Redesigning a minibinder for a DUF1573 protein from Apibacter

The target is a DUF1573 domain-containing protein from Apibacter, possibly a single domain of it: MKKFILSSAFLLGTYIFSNAQEIKIINYDNNTVDYGKINKGSDGKRIVKIQNIGDKPLIISNINTSCGCTVPQWPTEPIAPGKKGEITVTYNTSNVGKFSRTITISSNDEKKPNLPVKIEGTVIASETLPNIKK

The starting design is a minibinder of 76 residues: GDQQQDDDDELVDFDQFAQQTDFARQYRRDRRGRRIYREFLREFRRMYRRNGPRRYSRSKFRRMWRSYYRIERRAA

In silico complex, binder last:
């Protein structure tokens, strides 16, 4: 059959690969900061490590938070290709219960300009560890 | 006078600022520098528009530009 046509090969020539700035969270899976089970009043601070896996500078313009979460610190200067930055996230652990919150990292990443990051876990009633092994 | 360009805390409309700044003239004889500046302006403008009205001071803009330029200038 001579209907094997050049049009199939032509299709791939129209895509331009993009290596622009790209944000990746490297120390948590699925863009989710999972606290697991934590005691009421425990340390709610977590460090989200990000990497610029693109070939242009990554700029974080803002981080929006929801109730119960704060982001007191994030990189304010461009992150060079291959370099890493740290975003500090703090959850208020004063309320017992399961939580699921979202923060949004806004950047010049064109594929993910507003990257949602899940903040989840369960705050359990404060319990005294019955046996401190020291 | 014209010292308004040096007010570090003045909030500016980015599109108007980018058109009227002398940053590109500083790189008149530096084709790579001019390309880097145009890339920076494009990225900064996109973020500004995407995130709604965000006010930027001249000092913050200049710091971000210097860092961006250093990164891109060192790239092989």
């Amino acid at each position: 059959m001579k209907k094997f046509i050049l049009s199939s090969a032509f299709l791939l020539g129209t895509y331009i690969f993009s290596n622009a700035q790209e944000i990746k969270i490297i120390n948590y899976d699925n863009n989710t900061v999972d606290y697991g089970k934590i005691n009421k009043g425990s340390d709610g601070k977590r460090i989200v490590k990000i990497q610029n896996i693109g070939d242009k500078p990554l700029i974080i313009s803002n981080i929006n938070t929801s109730c119960g979460c704060t982001v007191p610190q994030w990189p304010t200067e461009p992150i060079a290709p291959g370099k890493k930055g740290e975003i500090t996230v703090t959850y208020n652990t004063s309320n017992v219960g399961k939580f699921s919150r979202t923060i949004t990292i806004s950047s010049n990443d064109e594929k993910k300009p507003n990257l949602p990051v899940k903040i989840e876990g369960t705050v359990i009633a404060s319990e005294t560890l019955p046996n401190i092994k020291k | 006078g014209d010292q308004q360009q040096d007010d570090d805390d003045e909030l500016v409309d980015f599109d108007q600022f980018a058109q009227q700044t002398d940053f590109a003239r500083q790189y008149r004889r530096d084709r790579r520098g001019r390309r880097i500046y145009r890339e920076f302006l494009r990225e900064f403008r996109r973020m500004y528009r995407r995130n709604g009205p965000r006010r930027y001071s001249r000092s913050k803009f200049r710091r971000m530009w210097r860092s961006y330029y250093r990164i891109e200038r060192r790239a092989a």

The site combines strand and loops. The binder's helix 4 lies against target P57, I59 and P78, a nonpolar patch flanked by the charged K56 and E77. Helix 3 runs past target I59 toward the more polar S61, N108 and E110, and a loop joins the two helices. Every structure and binding effect described here is a prediction from computation, not a measurement. Each step swaps binder residues in the running best, which at first is the starting design.

Step 1. The swaps under evaluation are M47->L/R54->Q/I71->V, and the result is predicted to bind far more loosely than the running best. Originally, M47 in helix 3 rests on target I59, S61 and N108, I71 in helix 4 covers target P57, P78 and A80, and loop residue R54 grazes target S61. Leucine and valine stay nonpolar but have less reach, which may matter here. The variant has no reliable placement, so its contacts cannot single out a cause.

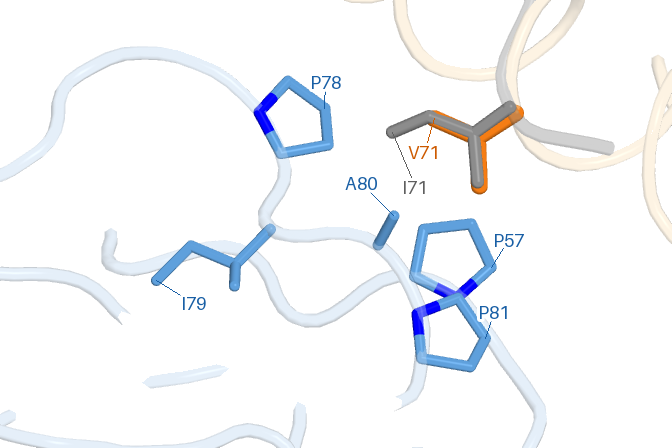
I71->V beside target P57, P78 and A80, with the old side chain gray, the new one orange and the target's residues blue. Here and below, any dashes link polar atoms that lie close in one sampled model; the text goes by what most predictions agree on, which may be fewer bonds.

Step 2. If the binder undergoes E39->I/E43->I/R50->L/Y68->Q, its complex is expected to form far less readily. The helix 3 swaps give up E39's salt bridge to target K56, E43's hydrogen bonds to target Q21 and N108, and R50's contact with target P113. In helix 4, a polar amide replaces the ring covering target P57, I59 and P78. Any of these could contribute, and no dependable pose emerges.

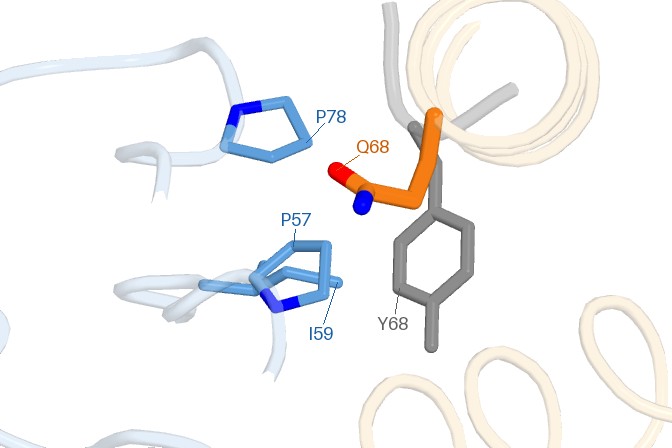
Y68->Q, overlaid on the earlier pose, with target P57, I59 and P78.

Step 3. For F40->L/M47->Y/E72->F, the computed consequence is that binding worsens greatly. F40 in helix 3 only skims target I59. However, a rigid tyrosine may not fit where the flexible M47 lies, and phenylalanine cannot reproduce the salt bridge from E72, in helix 4, to target K56. Without a credible model of the complex, both explanations are tentative.

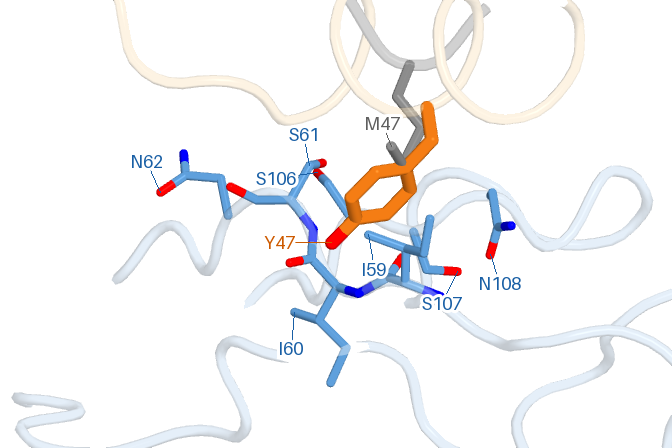
M47->Y, overlaid on the earlier pose, near target I59, S61 and N108.

Step 4. With F40->A/R70->H/E72->D on the binder, predicted binding is sharply down against the running best. R70 in helix 4 has no lasting target contact, and F40 has little. Aspartate keeps E72's charge but is shorter, so it may struggle to reach target K56 or lie against P57. The variant's position is uncertain, and the effects cannot be separated.

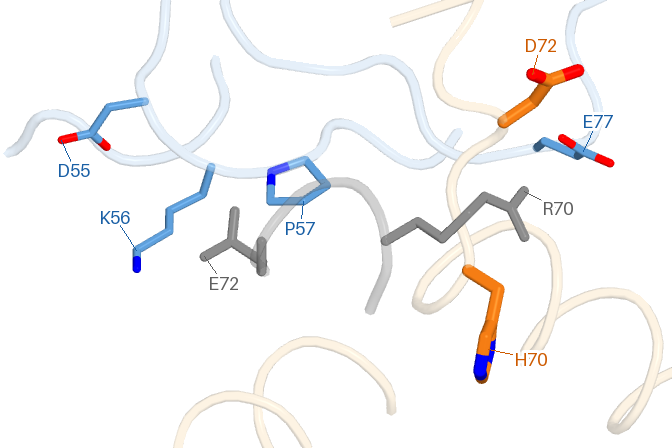
E72->D/R70->H, overlaid on the earlier pose, with target K56, P57 and E77.

Step 5. The swap evaluated is Y68->I, and it gives a far looser binder in the model. No convincing pose remains, and this time a single position is responsible. Tyrosine spreads a flat ring over target P57, I59 and P78, and proline rings stack well against aromatic faces. Isoleucine is hydrophobic but shorter and branched, so the inference is that this patch needs shape and reach as well as hydrophobicity.

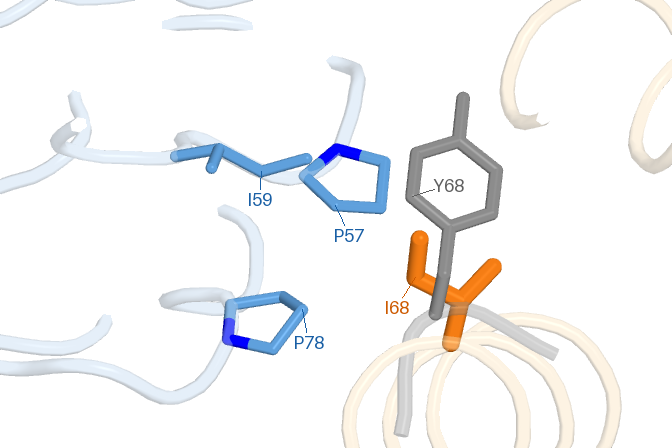
Y68->I beside target P57, I59 and P78.

Step 6. Should the binder take R46->Y/M64->L/E72->D, the complex is predicted to form less readily. Tyrosine removes the charge that pairs R46, in helix 3, with target E110. Leucine introduces a branch where M64, in helix 4, lies on target I59 and P78, and the acid facing target K56 is shortened again. The new contacts cannot be read with confidence, leaving the cause open.

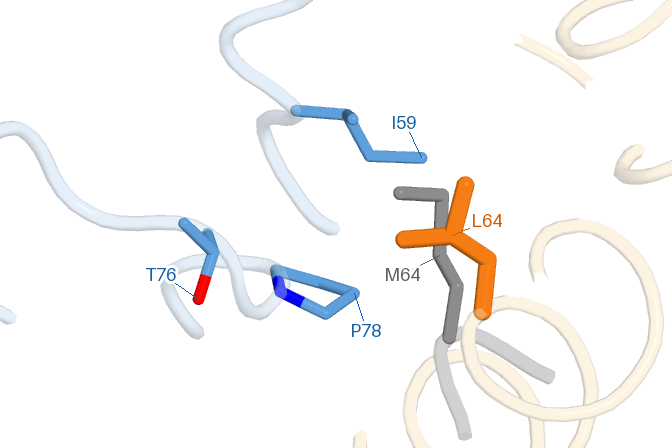
M64->L near target I59, T76 and P78.

Step 7. The consequence of N51->H is that modelled binding improves. At the end of helix 3, N51 hydrogen-bonds to target S61. Histidine bonds to the S61 backbone and to target N62, and also packs against N62 and W74. A ring that offers both polar atoms and a packing surface plausibly suits this mixed patch. As the binder shifts, F40 settles on target I59 and R50 on N62. E43 trades its hydrogen bonds for packing on target N108 and escapes the like charge of E110. This variant becomes the running best.

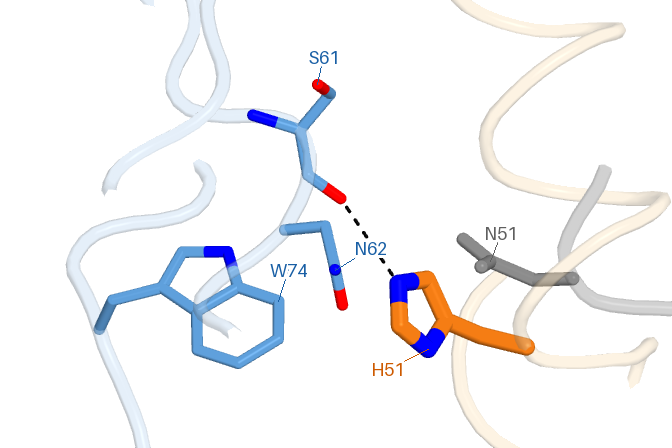
N51->H, with the old binder overlaid on the new pose, beside target S61, N62 and W74.

Step 8. R50->D/Y68->R/I71->R on the binder sends computed binding far below the running best. R50 now hydrogen-bonds to target N62 and N64, which a short aspartate may not reach. The new arginines bring charge to the nonpolar surface around target P57 and P78, where burying it would probably be costly. No trustworthy pose is available to confirm this.

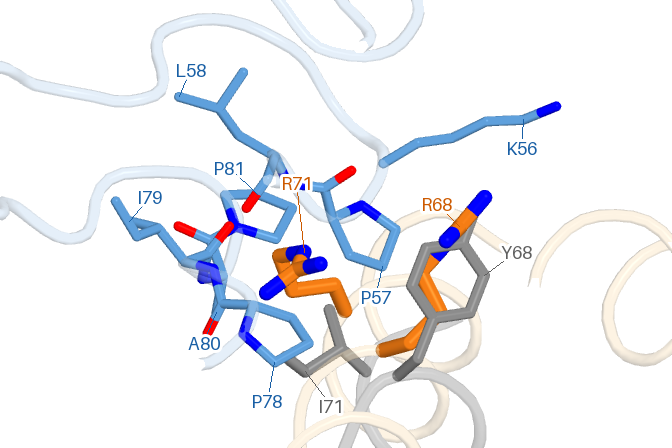
I71->R/Y68->R, overlaid on the earlier pose, with target P57, P78, A80 and P81.

Step 9. Under evaluation is Y56->L/R63->H/S67->I/Y68->W, predicted to be a looser binder than the running best. In helix 4, H63 keeps a hydrogen bond to target E77 but loses R63's salt bridge, while I67 touches target P78 as serine does. W68 retains target P57 and I59 but leaves P78, and L56 loses the loop tyrosine's faint contacts. The binder moves, giving up packing by F40, E43 and R50. Weaker charge pairing and an oversized ring are both possible causes.

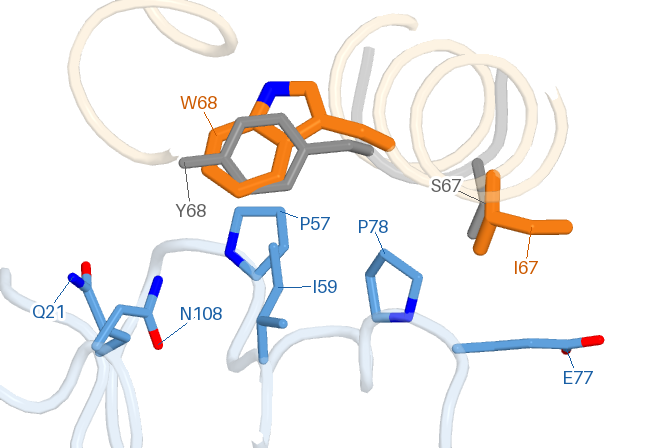
Y68->W/S67->I near target P57, I59, E77 and P78.

Step 10. If the binder undergoes F40->Y/E43->K/R50->Y, the modelled complex forms much less readily. The swaps add a hydroxyl to the ring on target I59, reverse the charge beside target N108, and replace the arginine bonded to target N62 and N64. Lysine might seem a good match for the acidic target E110 nearby, but this combination finds no secure placement, and lysine's own effect is unknown.

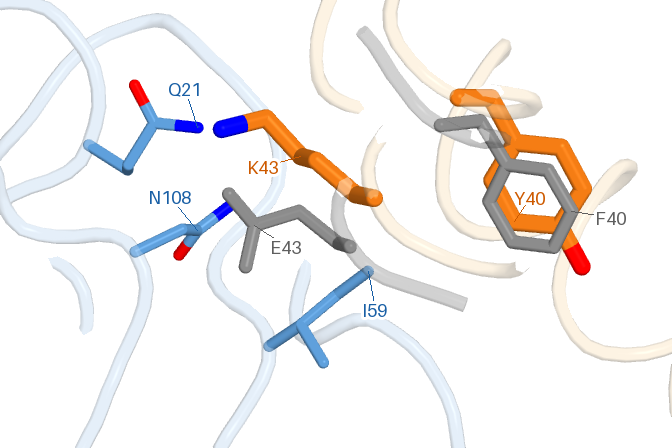
E43->K/F40->Y, overlaid on the earlier pose, with target Q21, I59 and N108.

Step 11. For E43->T, the prediction is that binding holds about level. Threonine keeps glutamate's packing on target N108 and adds target I59, while binder I71 loses touch with target P81. Position 43 apparently does not need a negative charge. The swap is not adopted here.

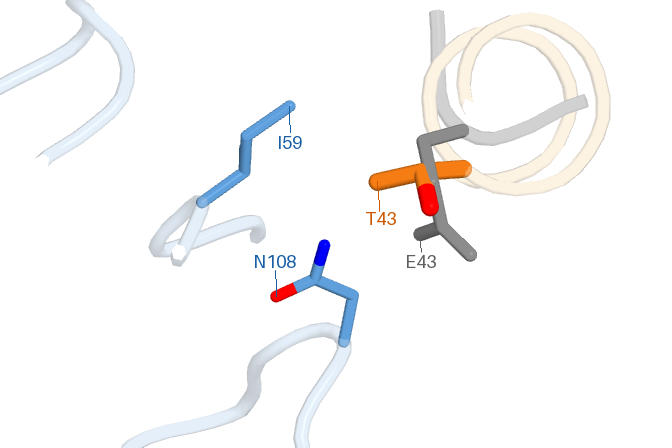
E43->T beside target I59 and N108.

Step 12. With S67->N on the binder, computed binding is essentially flat against the running best. Asparagine stays on target P78 and adds a hydrogen bond to target E77, which also gains a salt bridge from binder K60. Such polar contacts may do little more than replace interactions with water. Serine is retained.

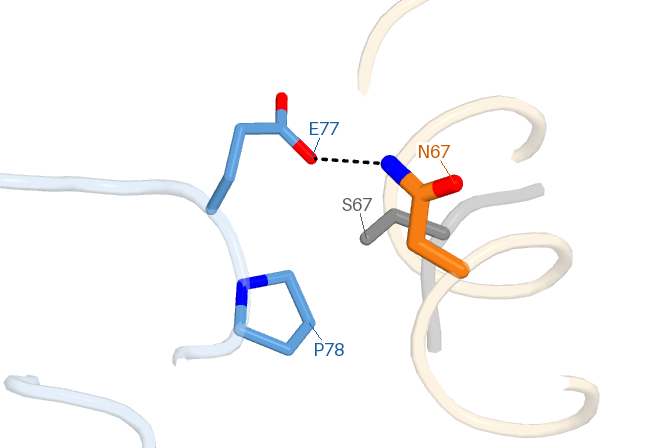
S67->N beside target E77 and P78.

Step 13. Evaluated next is Y56->R, which is expected to make a looser binder. The loop tyrosine brushes target S61, W74 and T76, whereas arginine finds no steady partner. In the shifted pose, R46 gains a salt bridge to target E110, but E43 approaches that same acid. R50 loses its packing on target N62, and H51 loses its bond to N62 and its packing on W74. The cost therefore seems largely indirect.

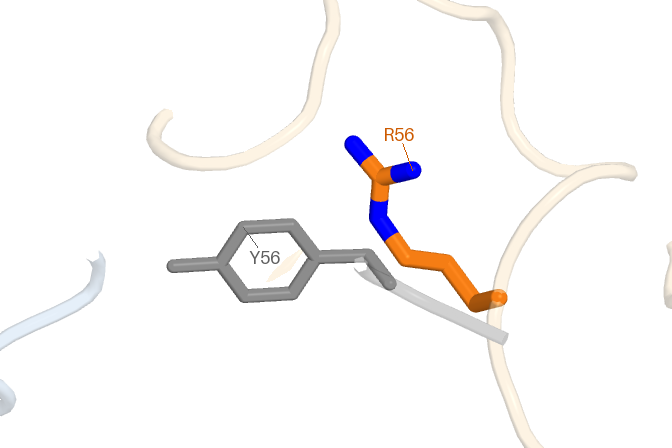
Y56->R, with the old binder overlaid on the new pose and no target residue near enough to draw.

Step 14. Given Q5->G/E43->V/K60->Q/A76->Q, the complex is predicted to form less readily. Positions 5 and 76 have no steady target contact before or after, and V43 still packs on target N108. Q60, in helix 4, drops lysine's hydrogen bond to target T76. The binder repositions and H51 loses its bonds to target S61 and N62, which may explain the decline without identifying the swap behind it.

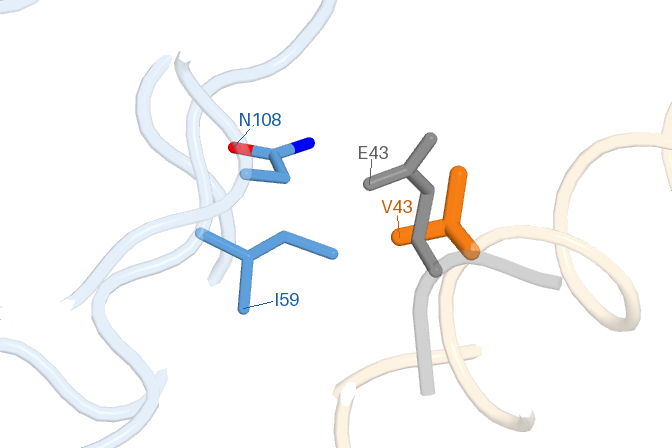
E43->V, with the old binder overlaid on the new pose, near target I59 and N108.

Step 15. The modelled consequence of F40->L/R55->N/Y56->P/R63->E is that binding worsens severely. Smaller residues replace F40 on target I59 and loop residue R55 on target W74, while proline constrains the loop backbone. Glutamate at 63 puts an acid where arginine pairs with target E77. Repulsion is a reasonable suspect, although the pose is too uncertain to tell.

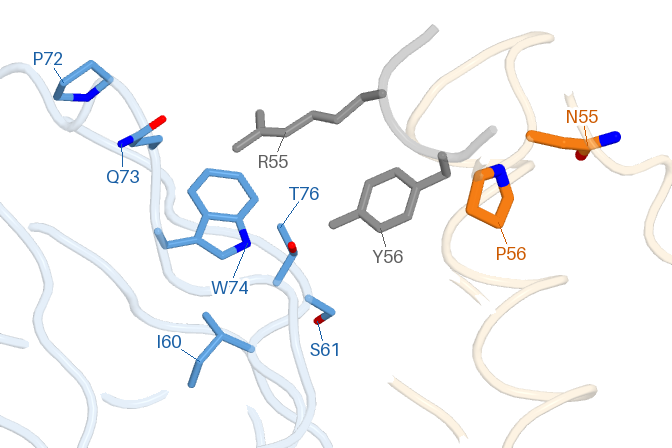
R55->N/Y56->P, overlaid on the earlier pose, near target S61, W74 and T76.

Step 16. F40->Y/E43->S/R55->E on the binder leaves predicted binding far down. Y40 only grazes target I59, S43 scarcely reaches target Q21 and N108, and E55 leaves target W74 for a glancing contact with N62. Although Y56 gains packing on target S61, the displaced H51 again loses its bonds to S61 and N62. The interface appears to loosen in several places at once.

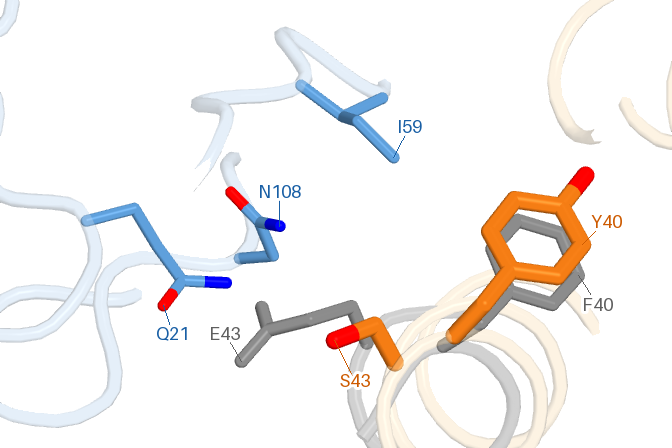
E43->S/F40->Y, with the old binder overlaid on the new pose, near target Q21, I59 and N108.

Step 17. The combination evaluated is R50->P/R63->A/E72->M/A75->G, computed to bind more loosely than the running best. P50 abandons the bonds to target N62 and N64 and may distort helix 3, while A63 gives up the salt bridge to target E77. M72 keeps target P57 but not K56, and G75 loses a faint contact with target D55. The pose moves and H51 loses its bonds to target S61 and N62, losses that new bonds from E43 and R46 apparently do not offset.

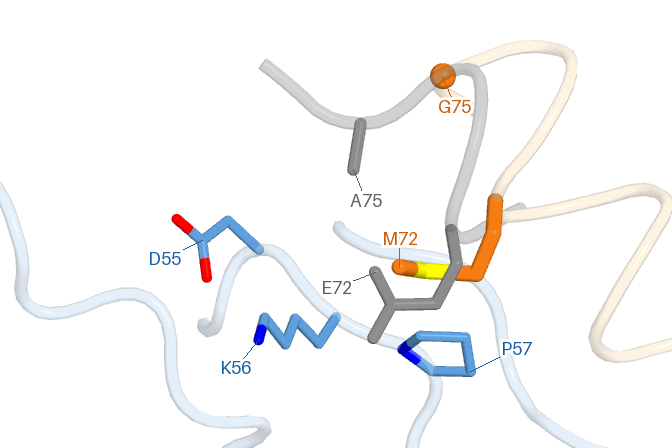
E72->M/A75->G near target D55, K56 and P57.

Step 18. If the binder undergoes E43->T/Y48->V/Y68->F, its complex is expected to form more readily. T43 stays on target N108, and position 48 in helix 3 has no steady target contact either way. F68 covers target P57, I59 and P78 as tyrosine does, suggesting that the hydroxyl is dispensable. The binder shifts, bringing M47 onto target N108 and moving R50 from N62 to E110 and P113. F40 leaves target I59, and H51 releases the S61 backbone. The contacts do not show which swap helps, and all are carried into the new running best.

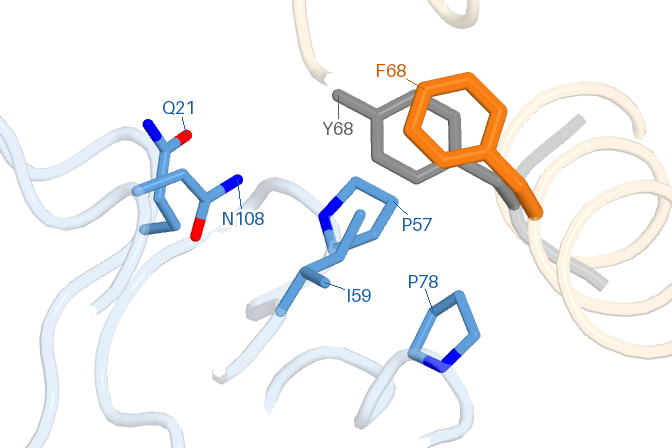
Y68->F near target P57, I59 and P78.

Step 19. For R54->I/Y56->R/S57->T/K60->Q, the predicted consequence is that binding improves. R54 bonds to the target S61 backbone and N62, whereas I54 packs on S61 and R56 takes over the backbone bond. Positions 56 and 60 give up packing on target T76, position 57 remains without a steady contact, and M47 gains target S107. Y56->R alone is unfavorable in step 13, so its value probably depends on the altered neighbors or pose. The whole set is kept.

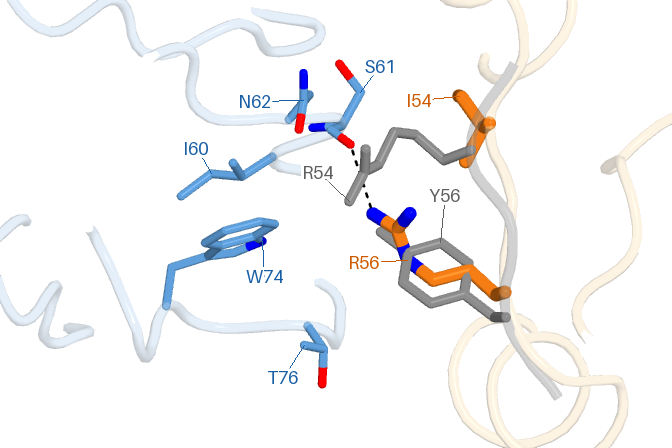
Y56->R/R54->I near target S61, N62, W74 and T76.

The design from step 19 is the overall best. It carries E43->T/Y48->V/N51->H/R54->I/Y56->R/S57->T/K60->Q/Y68->F and is predicted to bind far better than the start, with a confidently modelled interface: GDQQQDDDDELVDFDQFAQQTDFARQYRRDRRGRRIYREFLRTFRRMVRRHGPIRRTRSQFRRMWRSFYRIERRAA

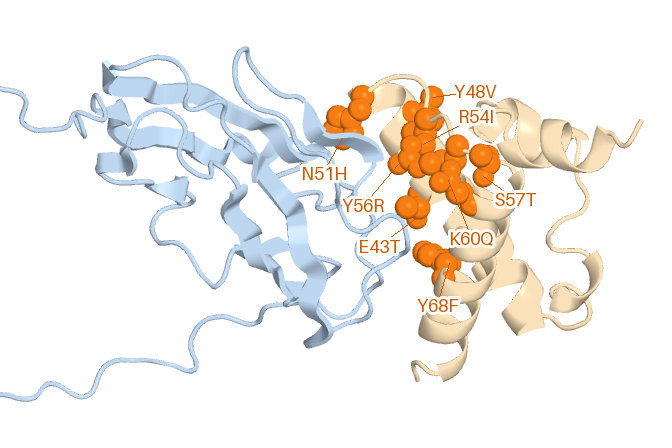
The final complex, with the target pale blue, the binder pale orange and the side chains that differ from the start as orange spheres.

The predictions favor nonpolar cover over target P57, I59, P78 and A80, supplied by binder F44, M47, M64, F68 and I71. Position 68 suits phenylalanine or tyrosine. Isoleucine there is strongly unfavorable on its own, and glutamine, arginine and tryptophan appear only in losing combinations. The same is true of every replacement tried for M47, M64 and I71, so retaining them is prudent.

Along the target's polar strands, the models favor histidine at binder position 51, the only swap to improve predicted binding alone. In the final pose it bonds to target S61, N114 and the P113 backbone, and packs on S106, S107 and P113. Binder I54 and R56 add packing and a backbone bond at target S61, though their benefit is seen only as part of a set. An uncharged threonine suffices at 43, against target N108.

Around the edge, the favored design pairs opposite charges: binder R46 with target E110, R63 with E77, and E72 with K56. Variants that remove, shorten or reverse these side chains all fare worse, though always alongside other swaps. The predictions thus counsel against placing charge on the proline-rich patch, shortening the side chains that cover it, or counting on an extra polar contact at the rim to strengthen binding.